The target is a thioesterase domain-containing protein from Alphaproteobacteria.

Target sequence: MTVEFLDYTEGSDRHYHDMLGYKMTEWREGYVRLEMDVQPRHRQRGSFTHGGILMGLLDIAGLLSNLYDKRDKVETLTLALSTNFLAAVHSKRVAAIGEATKAGNAVYFANSKVIDIASDTVLATAQGTFRIRPKKNPELPSPTDP

Starting minibinder sequence: GEEELEQELKELREIADELVKDPKDALYAKQERQALRLVGTYEPESEEEREELEELFAEIEEDYYEFLEEVERRNQ

A model of the two together, with the target as the first chain:
């Protein structure tokens, strides 16, 4: 029994990534690219994309950048994400790019950015620190709470 | 307490300053020390959480020393 079996029932999956609506367009060792069409639900009053949406993309791209070929074998947790918002976001379509810089056995570090696809303008950046460890038990509830 | 953590971090930085010359290596060492500070300053809410944080701290320290050993080998 795997988490995959328990997590998916057709029509009822509400994972955060499904709610954002991004698509992974490239995933390789140390690198991930996500693309997302900006929808009305992503915008705040005044038509700018909400900063929380950008932070979500930055976090996910950073996290995934070190998980190529090991996503099913490890558990991860964001420990810190430092973000800079560089421009107001009026974009119709954005990309989030994550690049793992260095990894140890217990933590890894990654940079991520969000760009306007049409203009290639960097809209936001982040530096992330992520805990990583092997999965303890894929069939049972989450690891023991602290 | 916090003074002991900062003294340890200072000592770890001094070792890296002596051994590490490549800016990318120096950045990595700094990131590891920042992770140690983050973990070391977190106040646990339970005994289980305290034990997990102590184990994580030790694991990051191990990564740090392993990295410094690798740098030292490359410099030879």

All structures and all gains or losses in binding described here are computational predictions, and none has been checked by experiment.

The starting design serves as the initial baseline, and the first variant has threonine in place of Glu59, a residue on binder helix 3 that forms a salt bridge with target Arg131. The mutation is predicted to be deleterious. The variant has no reliably modelled binding position, but a short, uncharged side chain probably cannot replace the ion pair.

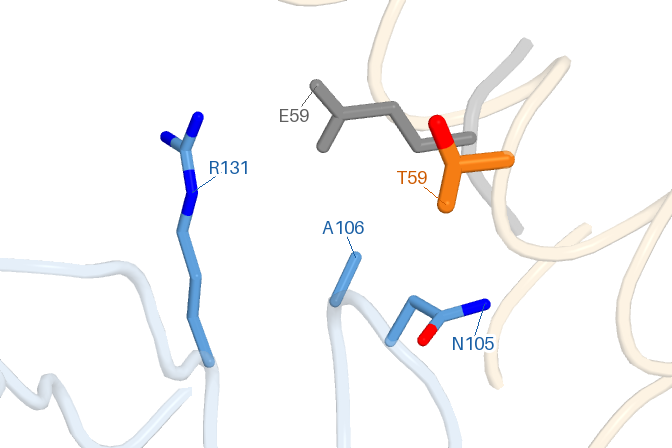
Threonine in place of Glu59, near target Asn105, Ala106 and Arg131, with the old side chain in gray, the new one in orange and target residues in blue. The close-ups each come from a single predicted structure, whose polar contacts are dashed; only those that persist from model to model count as bonds in the text.

Glycine in place of Ile60 alters the neighboring binder position, which packs against target Val107. This variant ranks far lower than the baseline, and its placement on the target is uncertain. Glycine removes the hydrophobic side chain covering the valine and also tends to destabilize helices, so either effect could contribute.

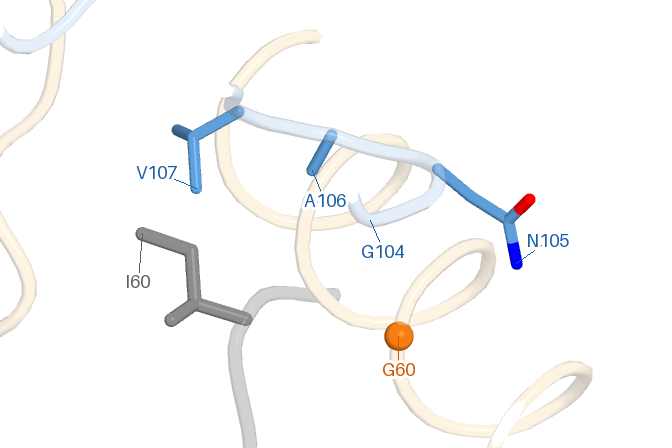
Glycine in place of Ile60, overlaid on the baseline pose, with target Gly104, Asn105, Ala106 and Val107.

On binder helix 2, valine in place of Gln31 is combined with isoleucine in place of Ala35. The glutamine rests on target Phe109, while the alanine only grazes target Thr129. The pair is predicted to impair binding severely, and no dependable complex emerges. Both new residues branch at the beta carbon and may fit poorly where this helix meets the target's strands, although their effects cannot be separated.

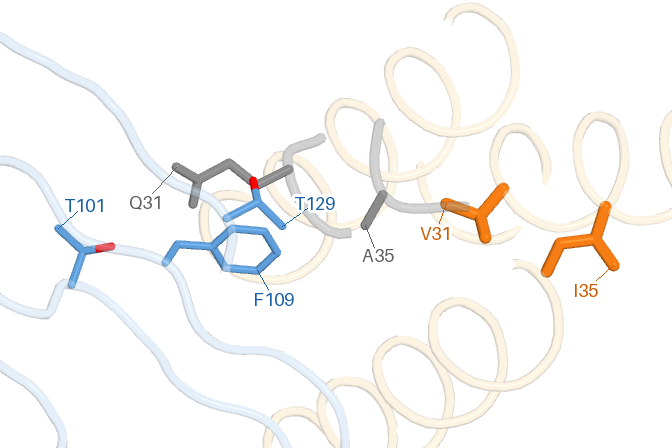
Valine in place of Gln31 and isoleucine in place of Ala35, overlaid on the baseline pose, with target Thr101, Phe109 and Thr129.

Lysine in place of Glu8 reverses a charge on binder helix 1, at a position with no persistent target contact. The mutation is predicted to be neutral and is not kept. The lysine also stays clear of the target, which probably explains why its charge makes little difference.

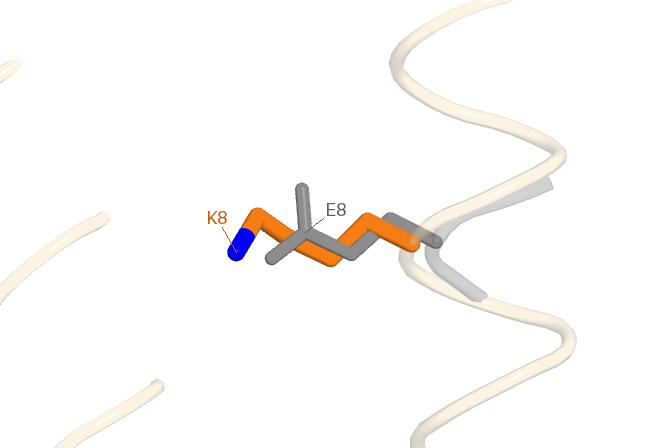
Lysine in place of Glu8, with no target residue close enough to be drawn.

Two mutations on binder helix 3 come next, glutamate in place of Leu56 and leucine in place of Glu66. Leu56 lies against target Arg131, and Glu66 makes only marginal contact with target Asn105. The result is a large predicted loss, with no well-defined binding mode. Glutamate could in principle pair with the arginine, but giving up the leucine's nonpolar packing may cost more. The mutation at position 66 could also be responsible.

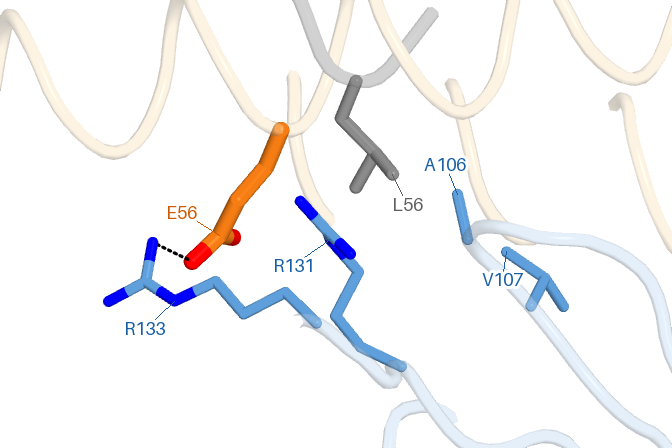
Glutamate in place of Leu56, with target Ala106, Val107, Arg131 and Arg133.

Threonine in place of Asp63 changes a helix 3 residue that sits against Gly104 and Asn105 in a target loop. The aspartate hydrogen-bonds to the backbone of target Asn105 and Ala106 and also to the Asn105 side chain. The variant ranks far lower and cannot be placed on the target with confidence. A carboxylate is well suited to accepting hydrogen bonds from a loop's backbone amides, an arrangement that the threonine hydroxyl is unlikely to reproduce.

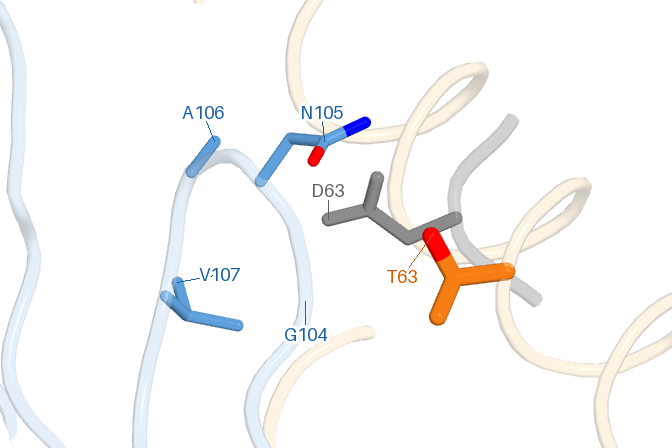
Threonine in place of Asp63, with target Gly104, Asn105, Ala106 and Val107.

Glutamine in place of Leu38 puts a polar group where binder helix 2 packs against target Leu79. The predicted effect is neutral, and the baseline is retained. The glutamine forms a hydrogen bond to the backbone of Leu79, which may offset the lost hydrophobic contact.

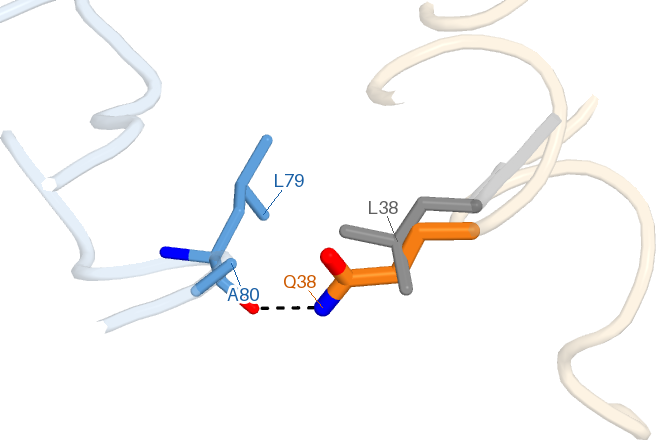
Glutamine in place of Leu38, with target Leu79 and Ala80.

Glutamate in place of Leu38 introduces a charge at the same contact with target Leu79. This variant ranks about level with the baseline and is not adopted. The glutamate merely brushes target Ala80. Because neither the packing nor a replacement hydrogen bond appears necessary, the simpler reading of both variants is that position 38 contributes little.

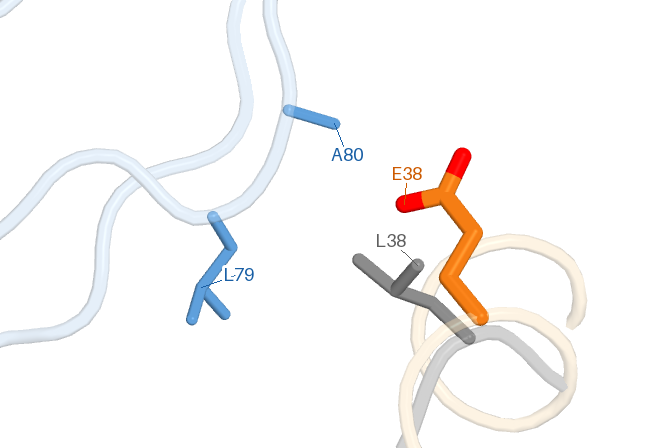
Glutamate in place of Leu38, with target Leu79 and Ala80.

Alanine in place of Ile15 is paired with methionine in place of Glu32. Ile15, on binder helix 1, has no regular contact with the target, whereas Glu32, on helix 2, lies on target Phe109. The combination is predicted to be beneficial, and both mutations enter the baseline. Ala15 remains outside the interface, and Met32 keeps the Phe109 contact. A nonpolar side chain plausibly suits the aromatic ring better than a carboxylate does, but an indirect contribution from Ala15 cannot be excluded.

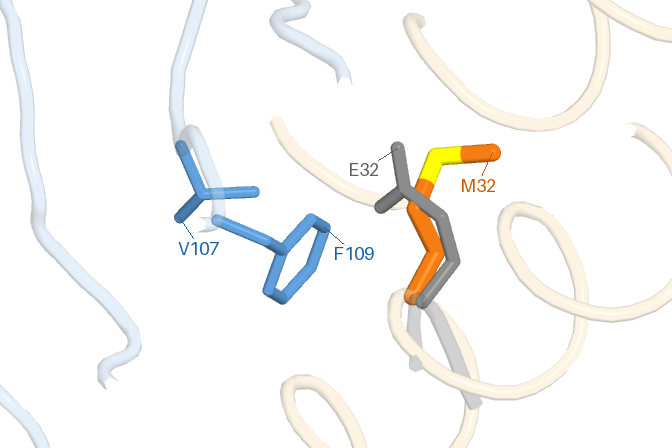
Methionine in place of Glu32, with target Val107 and Phe109.

Phenylalanine in place of Tyr28 removes the hydroxyl from a helix 2 residue that packs against target Lys102 and Phe109. The variant ranks lower than the new baseline. The phenylalanine touches the same target residues, and the tyrosine had no identified hydrogen bond to the target, so the contacts do not account for the difference.

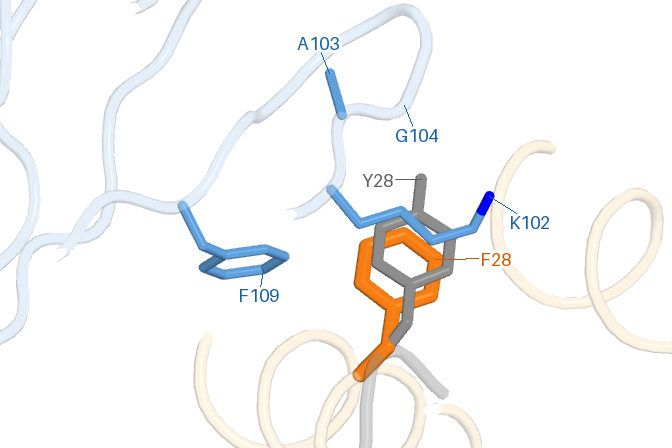
Phenylalanine in place of Tyr28, with target Lys102, Ala103, Gly104 and Phe109.

Phenylalanine in place of Leu56 enlarges the binder side chain that rests on target Arg131. The mutation is predicted to improve binding and is carried forward. The ring retains the arginine contact and extends to target Leu79, Ala106 and Val107, although binder Asp63 loses its hydrogen bond to the side chain of target Asn105. The likely advantage is fuller coverage of a nonpolar patch, together with a flat surface for the arginine to lie against.

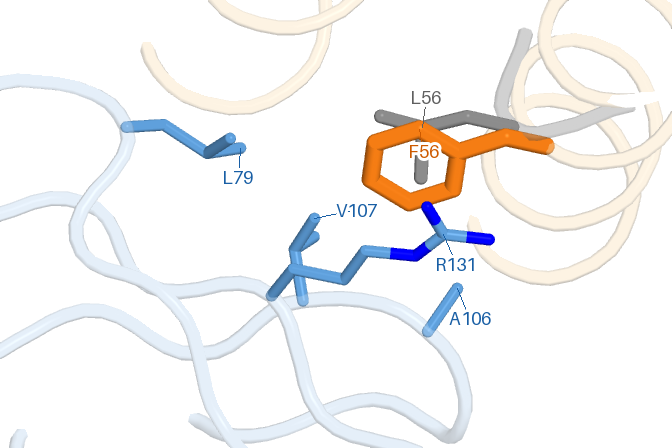
Phenylalanine in place of Leu56, with target Leu79, Ala106, Val107 and Arg131.

Phenylalanine in place of Met32 revisits the helix 2 position facing target Phe109. It gives a predicted gain, and this variant becomes the baseline. Phe32 contacts target Lys102 and Val107 as well as Phe109, suggesting that a broad, rigid ring fills the site better than methionine. Other contacts adjust too. Binder Tyr28 exchanges its contact with Phe109 for one with target Thr101, and binder Asp63 now packs against target Ala106 and hydrogen-bonds to the backbone of Val107.

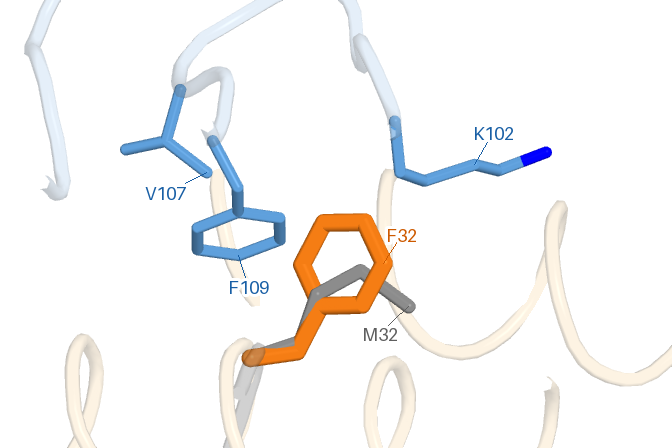
Phenylalanine in place of Met32, with target Lys102, Val107 and Phe109.

Asparagine in place of Phe56 puts a small polar residue where the binder's ring, in the current baseline, covers target Leu79, Val107 and Arg131. The mutation is predicted to be deleterious. Asn56 hydrogen-bonds to Arg131, and binder Glu59 recovers a salt bridge to that arginine which the baseline no longer makes. These polar interactions apparently fail to compensate for uncovering the leucine and valine.

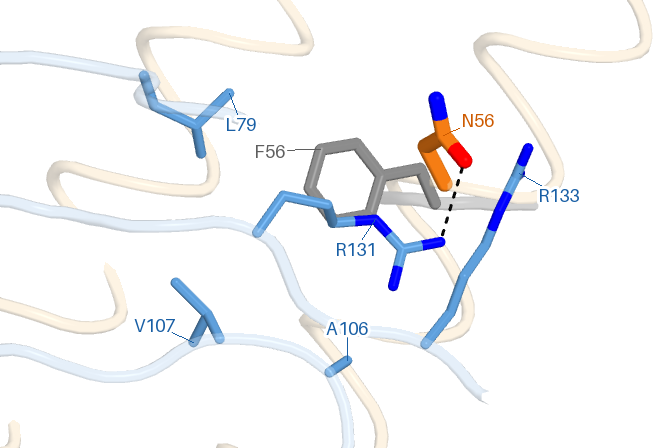
Asparagine in place of Phe56, with target Leu79, Ala106, Val107, Arg131 and Arg133.

Leucine in place of Phe32 is tested together with histidine in place of Ala35. In the baseline, Phe32 packs against target Lys102, Val107 and Phe109, and Ala35 lightly touches target Thr129. The variant ranks far lower, and the binder adopts a different pose. Leu32 now meets target Gln127, while His35 contacts target Ala80, Phe109, Gln127 and Gly128 and hydrogen-bonds to Ser82 and Thr129. Loss of the aromatic ring, crowding by the histidine, or both may displace the helix. The new contacts belong to a less favorable arrangement overall.

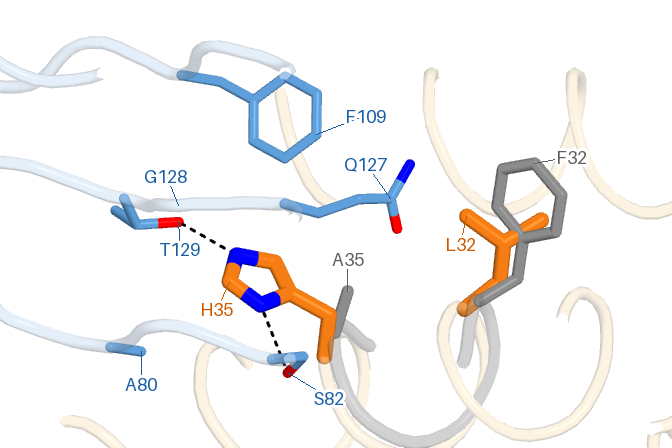
Histidine in place of Ala35 and leucine in place of Phe32, with the baseline binder overlaid on the new pose beside target Ala80, Ser82, Phe109, Gln127, Gly128 and Thr129.

Proline in place of Asp63 changes the binder residue that now packs along target Gly104, Asn105 and Ala106 and hydrogen-bonds to the backbone of Asn105, Ala106 and Val107. A large loss is predicted, and the model does not settle on a credible pose. The proline side chain cannot form these hydrogen bonds and is also likely to distort helix 3.

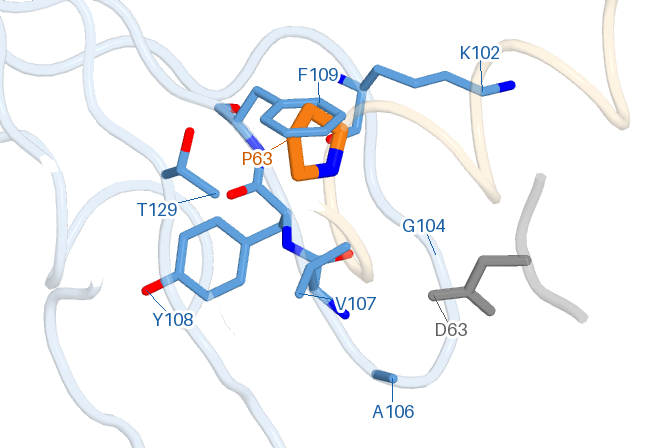
Proline in place of Asp63, overlaid on the baseline pose, with target Lys102, Gly104, Ala106, Val107, Tyr108, Phe109 and Thr129.

Glutamate in place of Asp63 preserves the charge facing the same target loop while lengthening the side chain by a methylene group. The mutation is predicted to be strongly deleterious. Glu63 retains the packing and the backbone hydrogen bonds to target Asn105 and Ala106, but not the bond to Val107. The longer side chain probably cannot seat its carboxylate as well, which suggests that charge alone is insufficient.

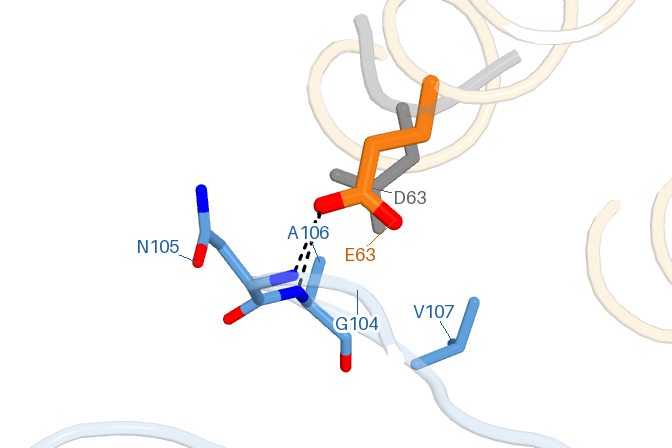
Glutamate in place of Asp63, with target Gly104, Asn105, Ala106 and Val107.

Asparagine in place of Asp63 preserves the size of this loop-binding residue while removing its charge. The variant ranks far lower than the baseline. Asn63 has the same packing and hydrogen-bond partners as the aspartate, so the contacts alone do not explain the result. A neutral amide is expected to accept weaker hydrogen bonds from backbone NH groups than a carboxylate. Together with the threonine, proline and glutamate variants, this points to a need for both short reach and negative charge.

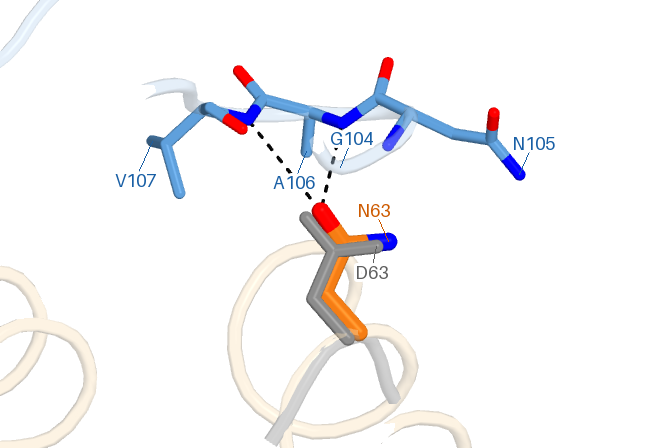
Asparagine in place of Asp63, with target Gly104, Asn105, Ala106 and Val107.

Phenylalanine in place of Tyr28 is tested again, now in a baseline that contains Phe32 and Phe56 and in which the tyrosine lies against target Thr101 and Lys102. Here the mutation is predicted to be neutral, and tyrosine is retained. The phenylalanine keeps both contacts. The contrast with the earlier predicted loss suggests that the value of the hydroxyl depends on the surrounding residues, possibly because Phe32 has changed how this ring sits.

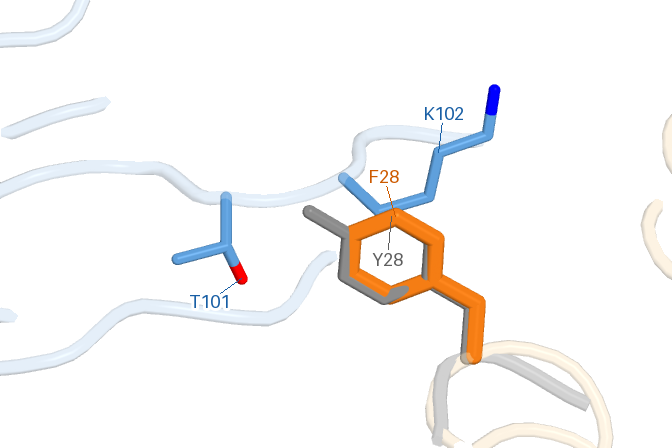
Phenylalanine in place of Tyr28, with target Thr101 and Lys102.

Phenylalanine in place of Gln31 introduces an aromatic ring at another helix 2 position that touches target Phe109. The mutation is predicted to impair binding and is not kept. Phe31 maintains that contact and also reaches target Gln127, so lost contacts are not the explanation. The site may be too confined or too polar for a bulky hydrophobic residue.

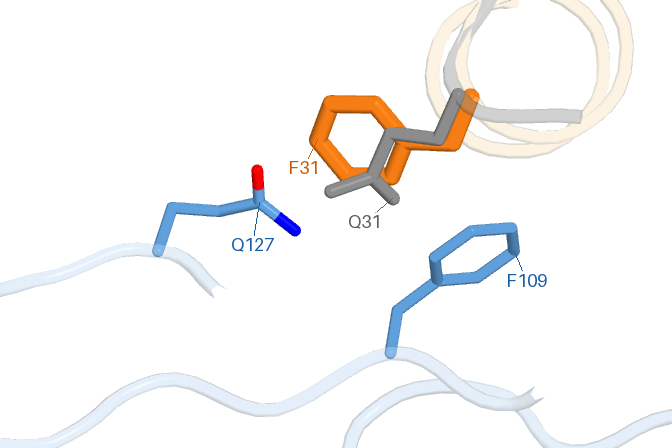
Phenylalanine in place of Gln31, with target Phe109 and Gln127.

The best design overall carries alanine in place of Ile15, phenylalanine in place of Glu32 and phenylalanine in place of Leu56. It ranks far higher than the starting design, and its interface is predicted with confidence.

Final minibinder sequence: GEEELEQELKELREAADELVKDPKDALYAKQFRQALRLVGTYEPESEEEREELEEFFAEIEEDYYEFLEEVERRNQ

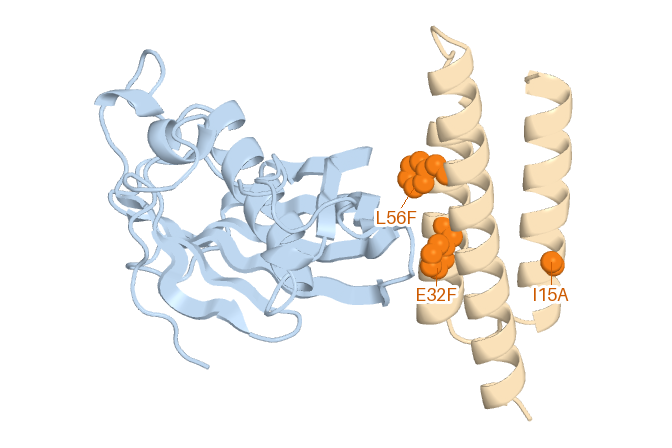
The whole final complex, with the target in pale blue, the binder in pale orange and side chains that differ from the starting design as orange spheres.

For this target, the predictions favor a binder that covers the nonpolar face of the strands and anchors the adjoining loop with a short, acidic side chain. Phenylalanine is preferred at binder position 32, against target Lys102, Val107 and Phe109, and at position 56, against target Leu79, Val107 and Arg131. Ile60 supplies further hydrophobic packing on target Val107. Position 63 favors aspartate for binding the backbone of target Asn105, Ala106 and Val107, and even its closest chemical relatives give large predicted losses.

Around this core, the predictions support glutamine at binder position 31 and an aromatic ring at position 28, where tyrosine is the safer choice. Binder Phe67 packs against target Lys102 and Glu70 forms a salt bridge with it, although neither position was varied. Glu59 matters in the starting design, but its salt bridge is absent from the final model. Positions 8 and 38 tolerate the polar and charged replacements tested.

The predictions argue against replacing Asp63, removing the side chain at position 60, exchanging the ring at position 56 for a small polar group, or adding a ring at position 31. Larger residues at position 35 also warrant caution, though they were tested only alongside other mutations. Added contacts or hydrogen bonds do not by themselves bring a predicted gain, and the clearest benefits come from aromatic side chains placed over the target's nonpolar patches.